# A nanobody against an archaeal ArsR-type helix-turn-helix protein

The site on this archaeal HTH arsR-type domain-containing protein posed a problem of mixed chemistry. Aspartates and glutamates lay alongside lysines and exposed aliphatic side chains, so a binder had to cover hydrophobic surface without stranding the nearby charges. All structures and outcomes here were computed, not measured.

Target: MEEETNLVKFFGDNPFVRILDSLIDNIGEDYSKKEIQELAGISKASLFSHWAKLEGLNLVKVTRVFGKTKLFTLNTKSQLIKDILKFEARMIEETIPKETISVKA

Starting nanobody: QVQLVESGGGLVQAGGSLRLSCAASGSISSKDTMGWYRQAPGKQRELVAAIPPLDFILYADSVKGRFTISRDNAKNTVYLQMNSLKPGDTAVYYCNLVRRKSMYQSNYWGQGTQVTVSS

Computed backbone of the complex, before any changes:
């Protein structure tokens, strides 16, 4: 019984969210930009246009460098990433049937 | 197909401790996030603690410093050590497993275990 991730439910299905979901799916692993593009299922242009925002918000960090190729991972030390992951966990409680949430009288 | 079985609930006096266990069976991945939620009568189910597959752990503010989540990957088991229990911790505690893939996820829930903290 699959459903959309909470990021998709709340923010929509767009390249920025696809990049985040892909990195969260593979938390702790590092990838090149090309590998992230492939994981997210987005165009090279879309990756390029959103990458500065990912770096500027401290959502990714460099782990290794091989010549001109950098590998990136989700920056789990970022408070914004911690808040995003906490949001993901809290949205599970929002899918509980309204009867159990609102019945207290 | 994932099955979750909680254990370790019961009656305890305020200030006491309990340790909850959740054993996961079936098709389990080291990338799955496991966690504990609780629901008191007439209240919504709320996050208590979650442990992603890495060194990042999430706690509700109300339990920080008192509860500790841990995971034994070899046994596919997650634990919740609950210390300094208060009557307000009384609830049914549910184990949860979240499996993510791309823009989709699946949630698996245990049947719950009752924790009752008496004055």

Residues are numbered sequentially along each chain, not by an antibody scheme. Every edit was to the binder, and each mutant was built on and compared with the running best, initially the starting nanobody.

## CDR3 at the acidic patch

The mutant Y59H+R100S was inferior by the score. In CDR3, binder R100 had formed salt bridges with target D21, D25 and E88 while lying against T5 and I24; binder Y59, in CDR2, had no stable partner. The mutant could not be placed reliably. Removing a positive charge from among carboxylates was the likelier cause, though the edits were not separated.

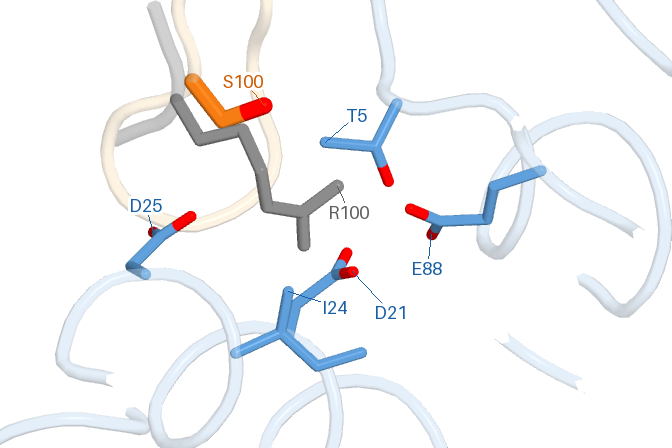
R100S near target T5, D21, I24, D25 and E88, with the old side chain gray, the new one orange and target residues blue. Dashes in these pictures mark polar contacts in a single prediction; the text counts only contacts that most of the models share.

With R100Y+N107D, predicted affinity fell sharply. Tyrosine could not supply the arginine's charge, and aspartate put an acid where binder N107, also in CDR3, had hydrogen-bonded to target E3. Both plausibly suited this acidic surface poorly, but the pose was too uncertain to show new contacts.

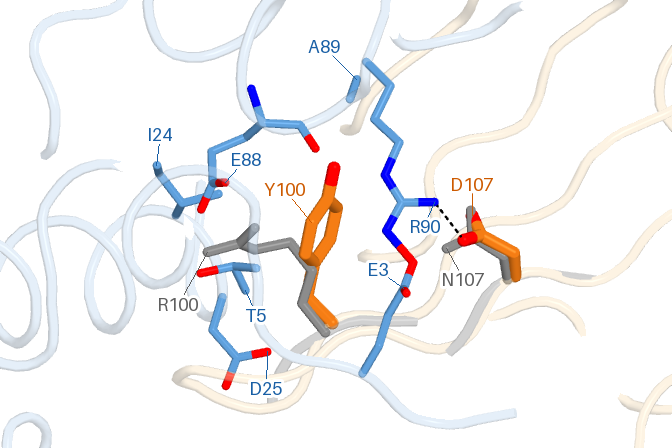
R100Y+N107D with target E3, T5, I24, D25 and E88.

## CDR2 beside the lysines

F56E was predicted to be helpful and became the running best. In CDR2, binder F56 had rested against target K82 and L85, whereas E56 lay along K82 and K86, where a negative charge was a reasonable match. The pose also shifted: binder L54 reached target L85, P52 reached A89, and framework Y37 traded its hydrogen bond to the A89 backbone for contact with I96. The gain may have reflected both charge and seating.

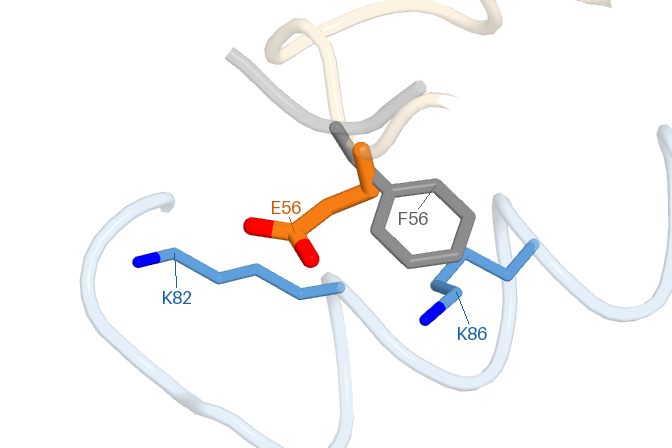
F56E with target K82 and K86, the old binder laid onto the new pose.

## CDR3 and CDR2 along the target's N-terminus and helices

Predicted affinity fell with R100K. Lysine kept the salt bridges to target D21 and E88 but lost the one to D25, the contact with I24 and the hydrogen bond to the D21 backbone. Charge alone seemed insufficient, probably because arginine's broad guanidinium group can span more acceptors than a single amino group.

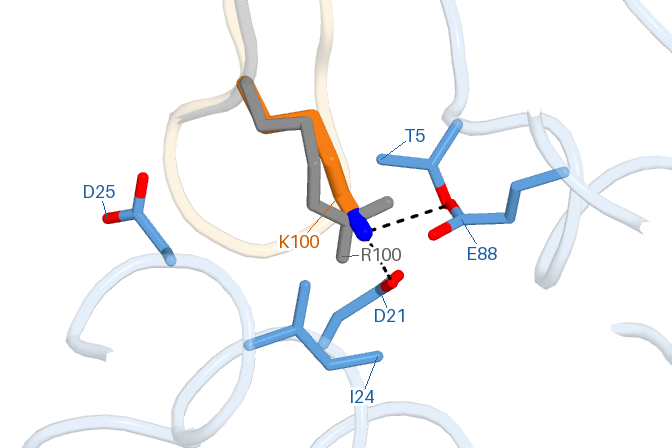
R100K with target T5, D21, I24, D25 and E88.

Y104S+Q105R, in CDR3, was predicted to be harmful. Binder Y104 had covered target E2, E3 and E4, while serine reached only E2. R105 kept the glutamine's backbone pairing with target E3 and added a salt bridge there, plus hydrogen bonds to N6 and the E88 and R90 backbones, but it came near the like-charged K9. Lost aromatic surface, repulsion or both may have outweighed the additions.

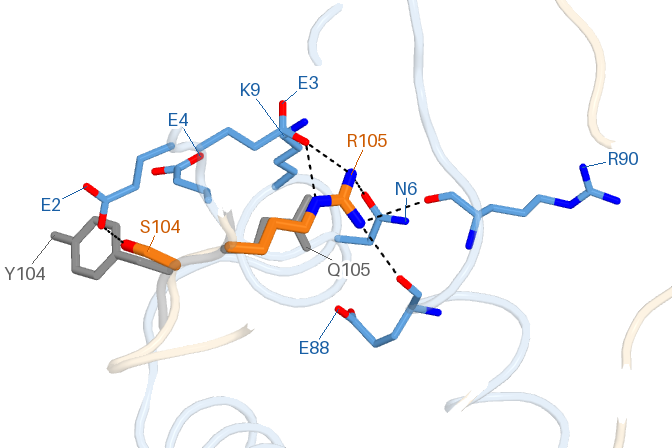
Q105R+Y104S with target E2, E3, E4, N6, K9, E88 and R90.

L54V+Y104F scored as inferior. F104 retained the tyrosine's contacts with target E2, E3 and E4. In CDR2, the shorter V54 still met target T76 and L85 but no longer I27, and binder Y37 slipped off target E93 and I96. The valine looked the likelier cause, although a role for the missing hydroxyl could not be excluded.

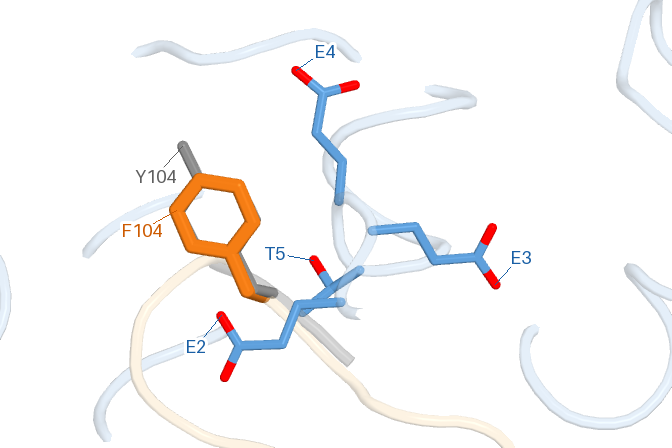
Y104F with target E2, E3, E4 and T5.

P52F+S102K lowered predicted affinity. In CDR2, F52 met target L85 instead of the proline's partner A89, and binder L54 lost L85 and T76, perhaps crowded out by the ring. In CDR3, the backbone hydrogen bond from binder S102 to target D25 disappeared, and lysine only grazed T5, D21, D25 and L39. The added positive charge found no salt bridge despite the acids nearby.

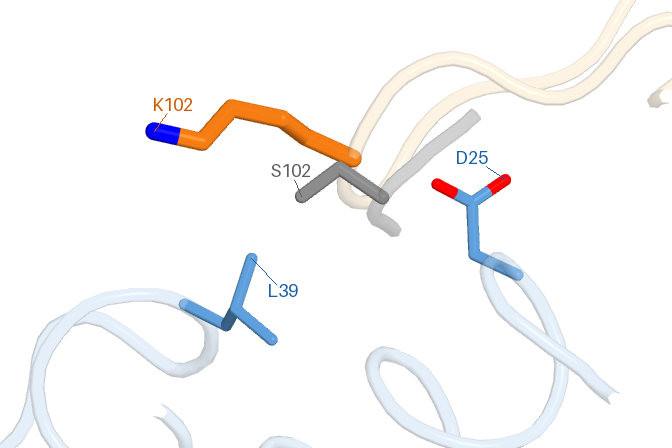
S102K with target D25 and L39.

R100Q+S102E was far inferior by the score, and no dependable pose emerged. The pair removed the positive charge facing target D21, D25 and E88 and added a carboxylate at a position that had bonded to D25. Electrostatic repulsion was a reasonable inference.

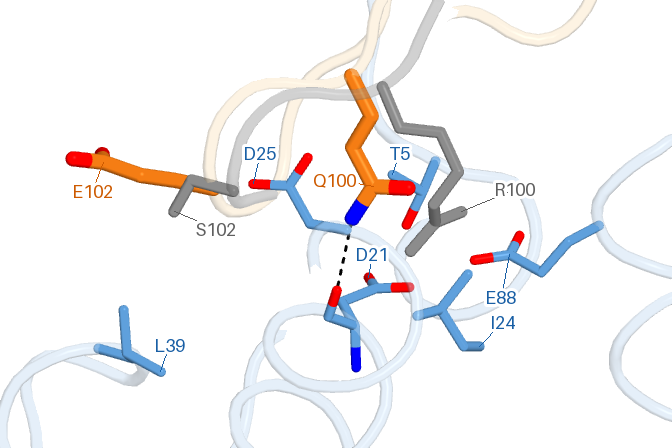
R100Q+S102E with target T5, D21, I24, D25 and E88.

The single edit Q105Y was predicted to be strongly harmful. Tyrosine preserved the backbone pairing with target E3 and added hydrogen bonds to N6 and E88, but gave up the glutamine's other hydrogen bond to E3. Binder R100 also lost target T5 and its bond to the D21 backbone. The ring may have disturbed the arginine's fit, a cost its own new bonds did not repay.

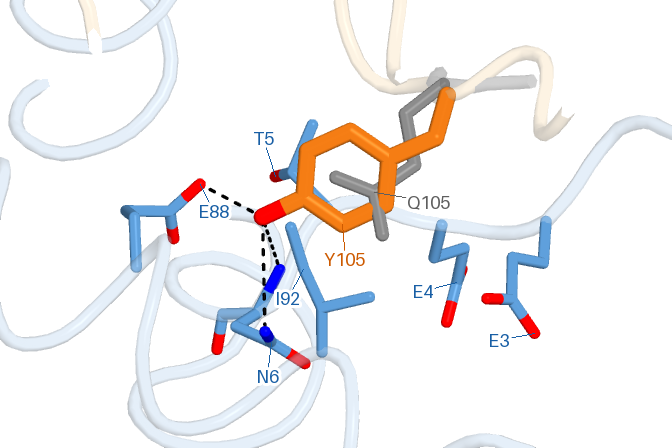
Q105Y with target E3, E4, T5, N6, E88 and I92.

Predicted affinity dropped steeply with L54T. Threonine still touched target I27 and T76 but not L85, and binder P52 and L58 both lost target A89. As with valine, a short, β-branched side chain seemed a poor substitute for leucine, and a hydroxyl probably suited the largely hydrophobic spot even less.

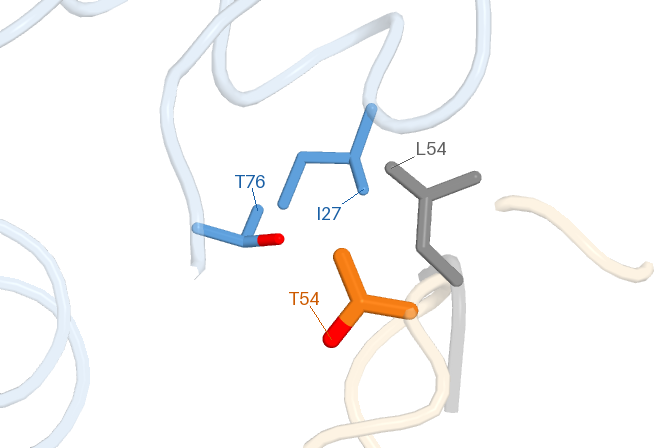
L54T with target I27 and T76, the old binder laid onto the new pose.

## The flanks of the CDR loops

S106T+N107Q, in CDR3, was superior by the score and was carried forward. Binder position 106 only brushed target M1 and E2 as either residue. Q107 kept the asparagine's hydrogen bond to target E3 and added one to T95, while binder Q105 settled against E3. The longer amide plausibly linked the target's N-terminus to its helix, though neither edit was tried alone.

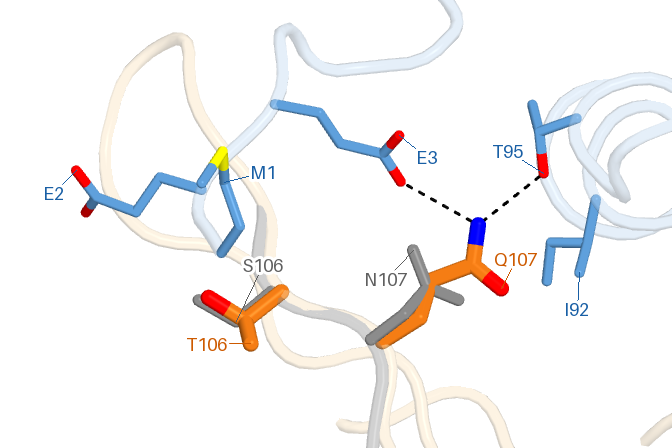
N107Q+S106T with target M1, E2, E3, I92 and T95.

T33P, in CDR1, caused a large fall in predicted affinity. Binder T33 had touched target I92, whereas proline had no lasting partner; framework Y37 and Q44 also lost target I96 and K98, respectively. These changes hardly explained so large a fall. Proline's constrained backbone and missing amide hydrogen may have distorted the end of the loop.

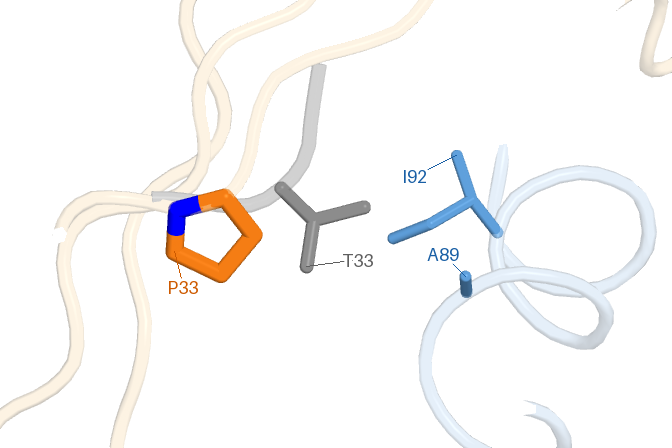
T33P with target A89 and I92.

The mutant L58G+M103P was predicted to be harmful. In CDR2, binder L58 had lain against target A89 and R90, but glycine made only glancing contact with K86. In CDR3, P103 kept a backbone hydrogen bond with target T5 while shedding the methionine's contacts with V8, D13 and R18. Lost packing or altered backbone flexibility could have been responsible.

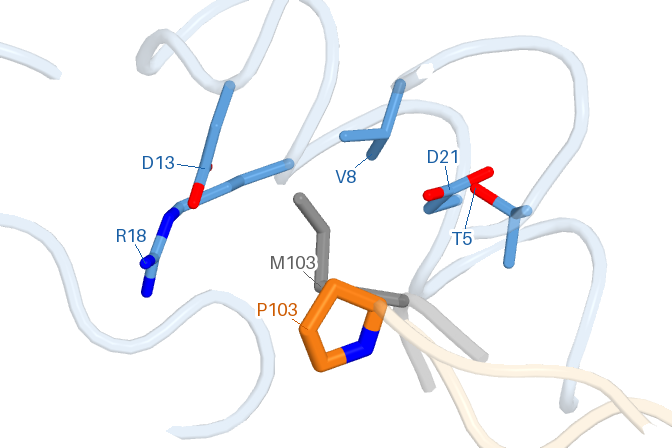
M103P with target T5, V8, D13, R18 and D21.

R100Q+Q107W proved inferior by the score. Q100 hydrogen-bonded to target D21 and touched T5 and D25, but the salt bridges were gone. W107 kept a bond to target E3 and lay against R90 and M91, losing the link to T95. This was a milder setback than R100Q+S102E, consistent with an extra penalty from that glutamate, though the mutants differed elsewhere too.

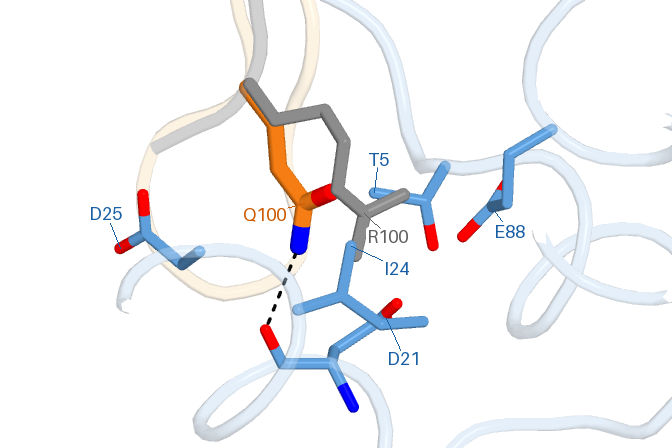
R100Q with target T5, D21, I24, D25 and E88.

With L58V+M103G, predicted affinity rose, and the mutant became the running best. V58 kept contact with target R90 and exchanged A89 for K86. G103 abandoned the methionine's contacts, including the backbone bond with target T5, and instead hydrogen-bonded through its backbone to D25. The methionine was therefore dispensable here, suggesting that L58G+M103P had suffered from the bare position 58 or the rigid proline. Credit could not be divided between valine's packing and glycine's flexibility.

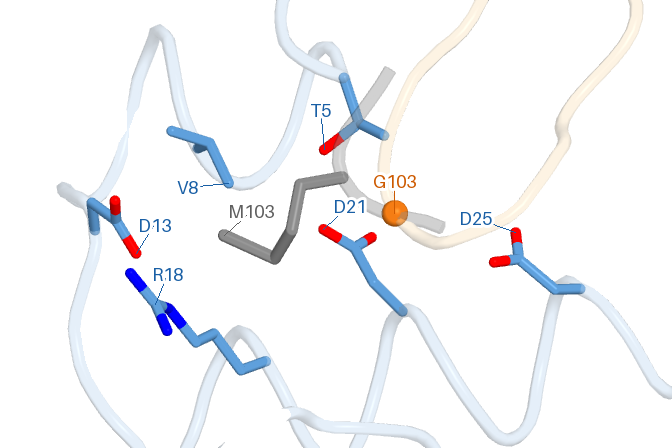
M103G with target T5, V8, D13, R18, D21 and D25.

K31R, in CDR1, was predicted to be harmless but no better, and was not kept. Arginine preserved the lysine's contact with target N26 and added a salt bridge with E29 and a hydrogen bond to the I27 backbone. The contacts did not explain the lack of gain; perhaps these bonds merely replaced ones to water.

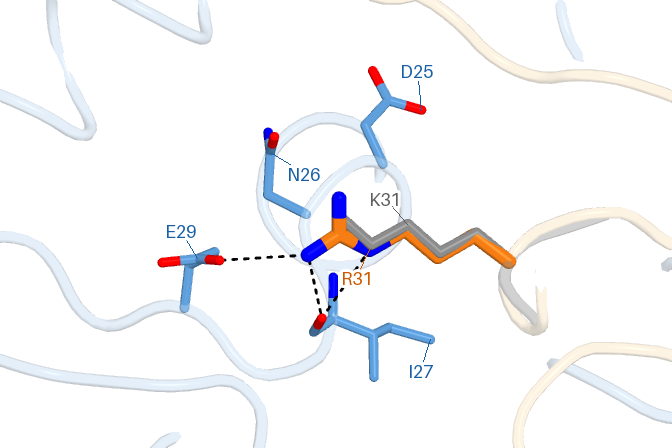
K31R with target D25, N26, I27 and E29.

## The assembled interface

The overall best design carried F56E+L58V+M103G+S106T+N107Q. It was far superior to the start by the score, and its interface was modelled with confidence.

Final nanobody: QVQLVESGGGLVQAGGSLRLSCAASGSISSKDTMGWYRQAPGKQRELVAAIPPLDEIVYADSVKGRFTISRDNAKNTVYLQMNSLKPGDTAVYYCNLVRRKSGYQTQYWGQGTQVTVSS

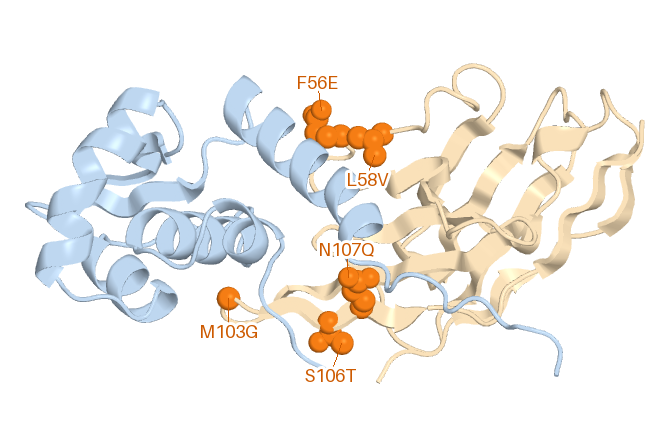
The final complex, with the target pale blue, the binder pale orange and side chains that differ from the start as orange spheres.

## What the predictions favored

In CDR3, the predictions favored arginine at binder position 100, facing target D21, D25 and E88, with small residues at 102 and 103 offering their backbones to D25. Along the target's N-terminus, they favored tyrosine at 104 and glutamine at 105. Glutamine at 107, introduced with threonine at 106, linked target E3 and T95.

In CDR2, the preferred pattern was proline at binder position 52 and leucine at 54 against target L85, an aliphatic residue at 58, and glutamate at 56, which formed a salt bridge with target K86 in the final model. Framework Y37, R45 and W109, never edited, covered the hydrophobic strip formed by target I92 and I96.

The clearest things to avoid were replacing binder R100, even with lysine, and introducing tyrosine at 105, threonine at 54 or proline at 33. Paired edits also argued, less directly, against acids at 102 or 107. Extra polar contacts alone did not guarantee higher predicted affinity, especially when the existing fit was disturbed.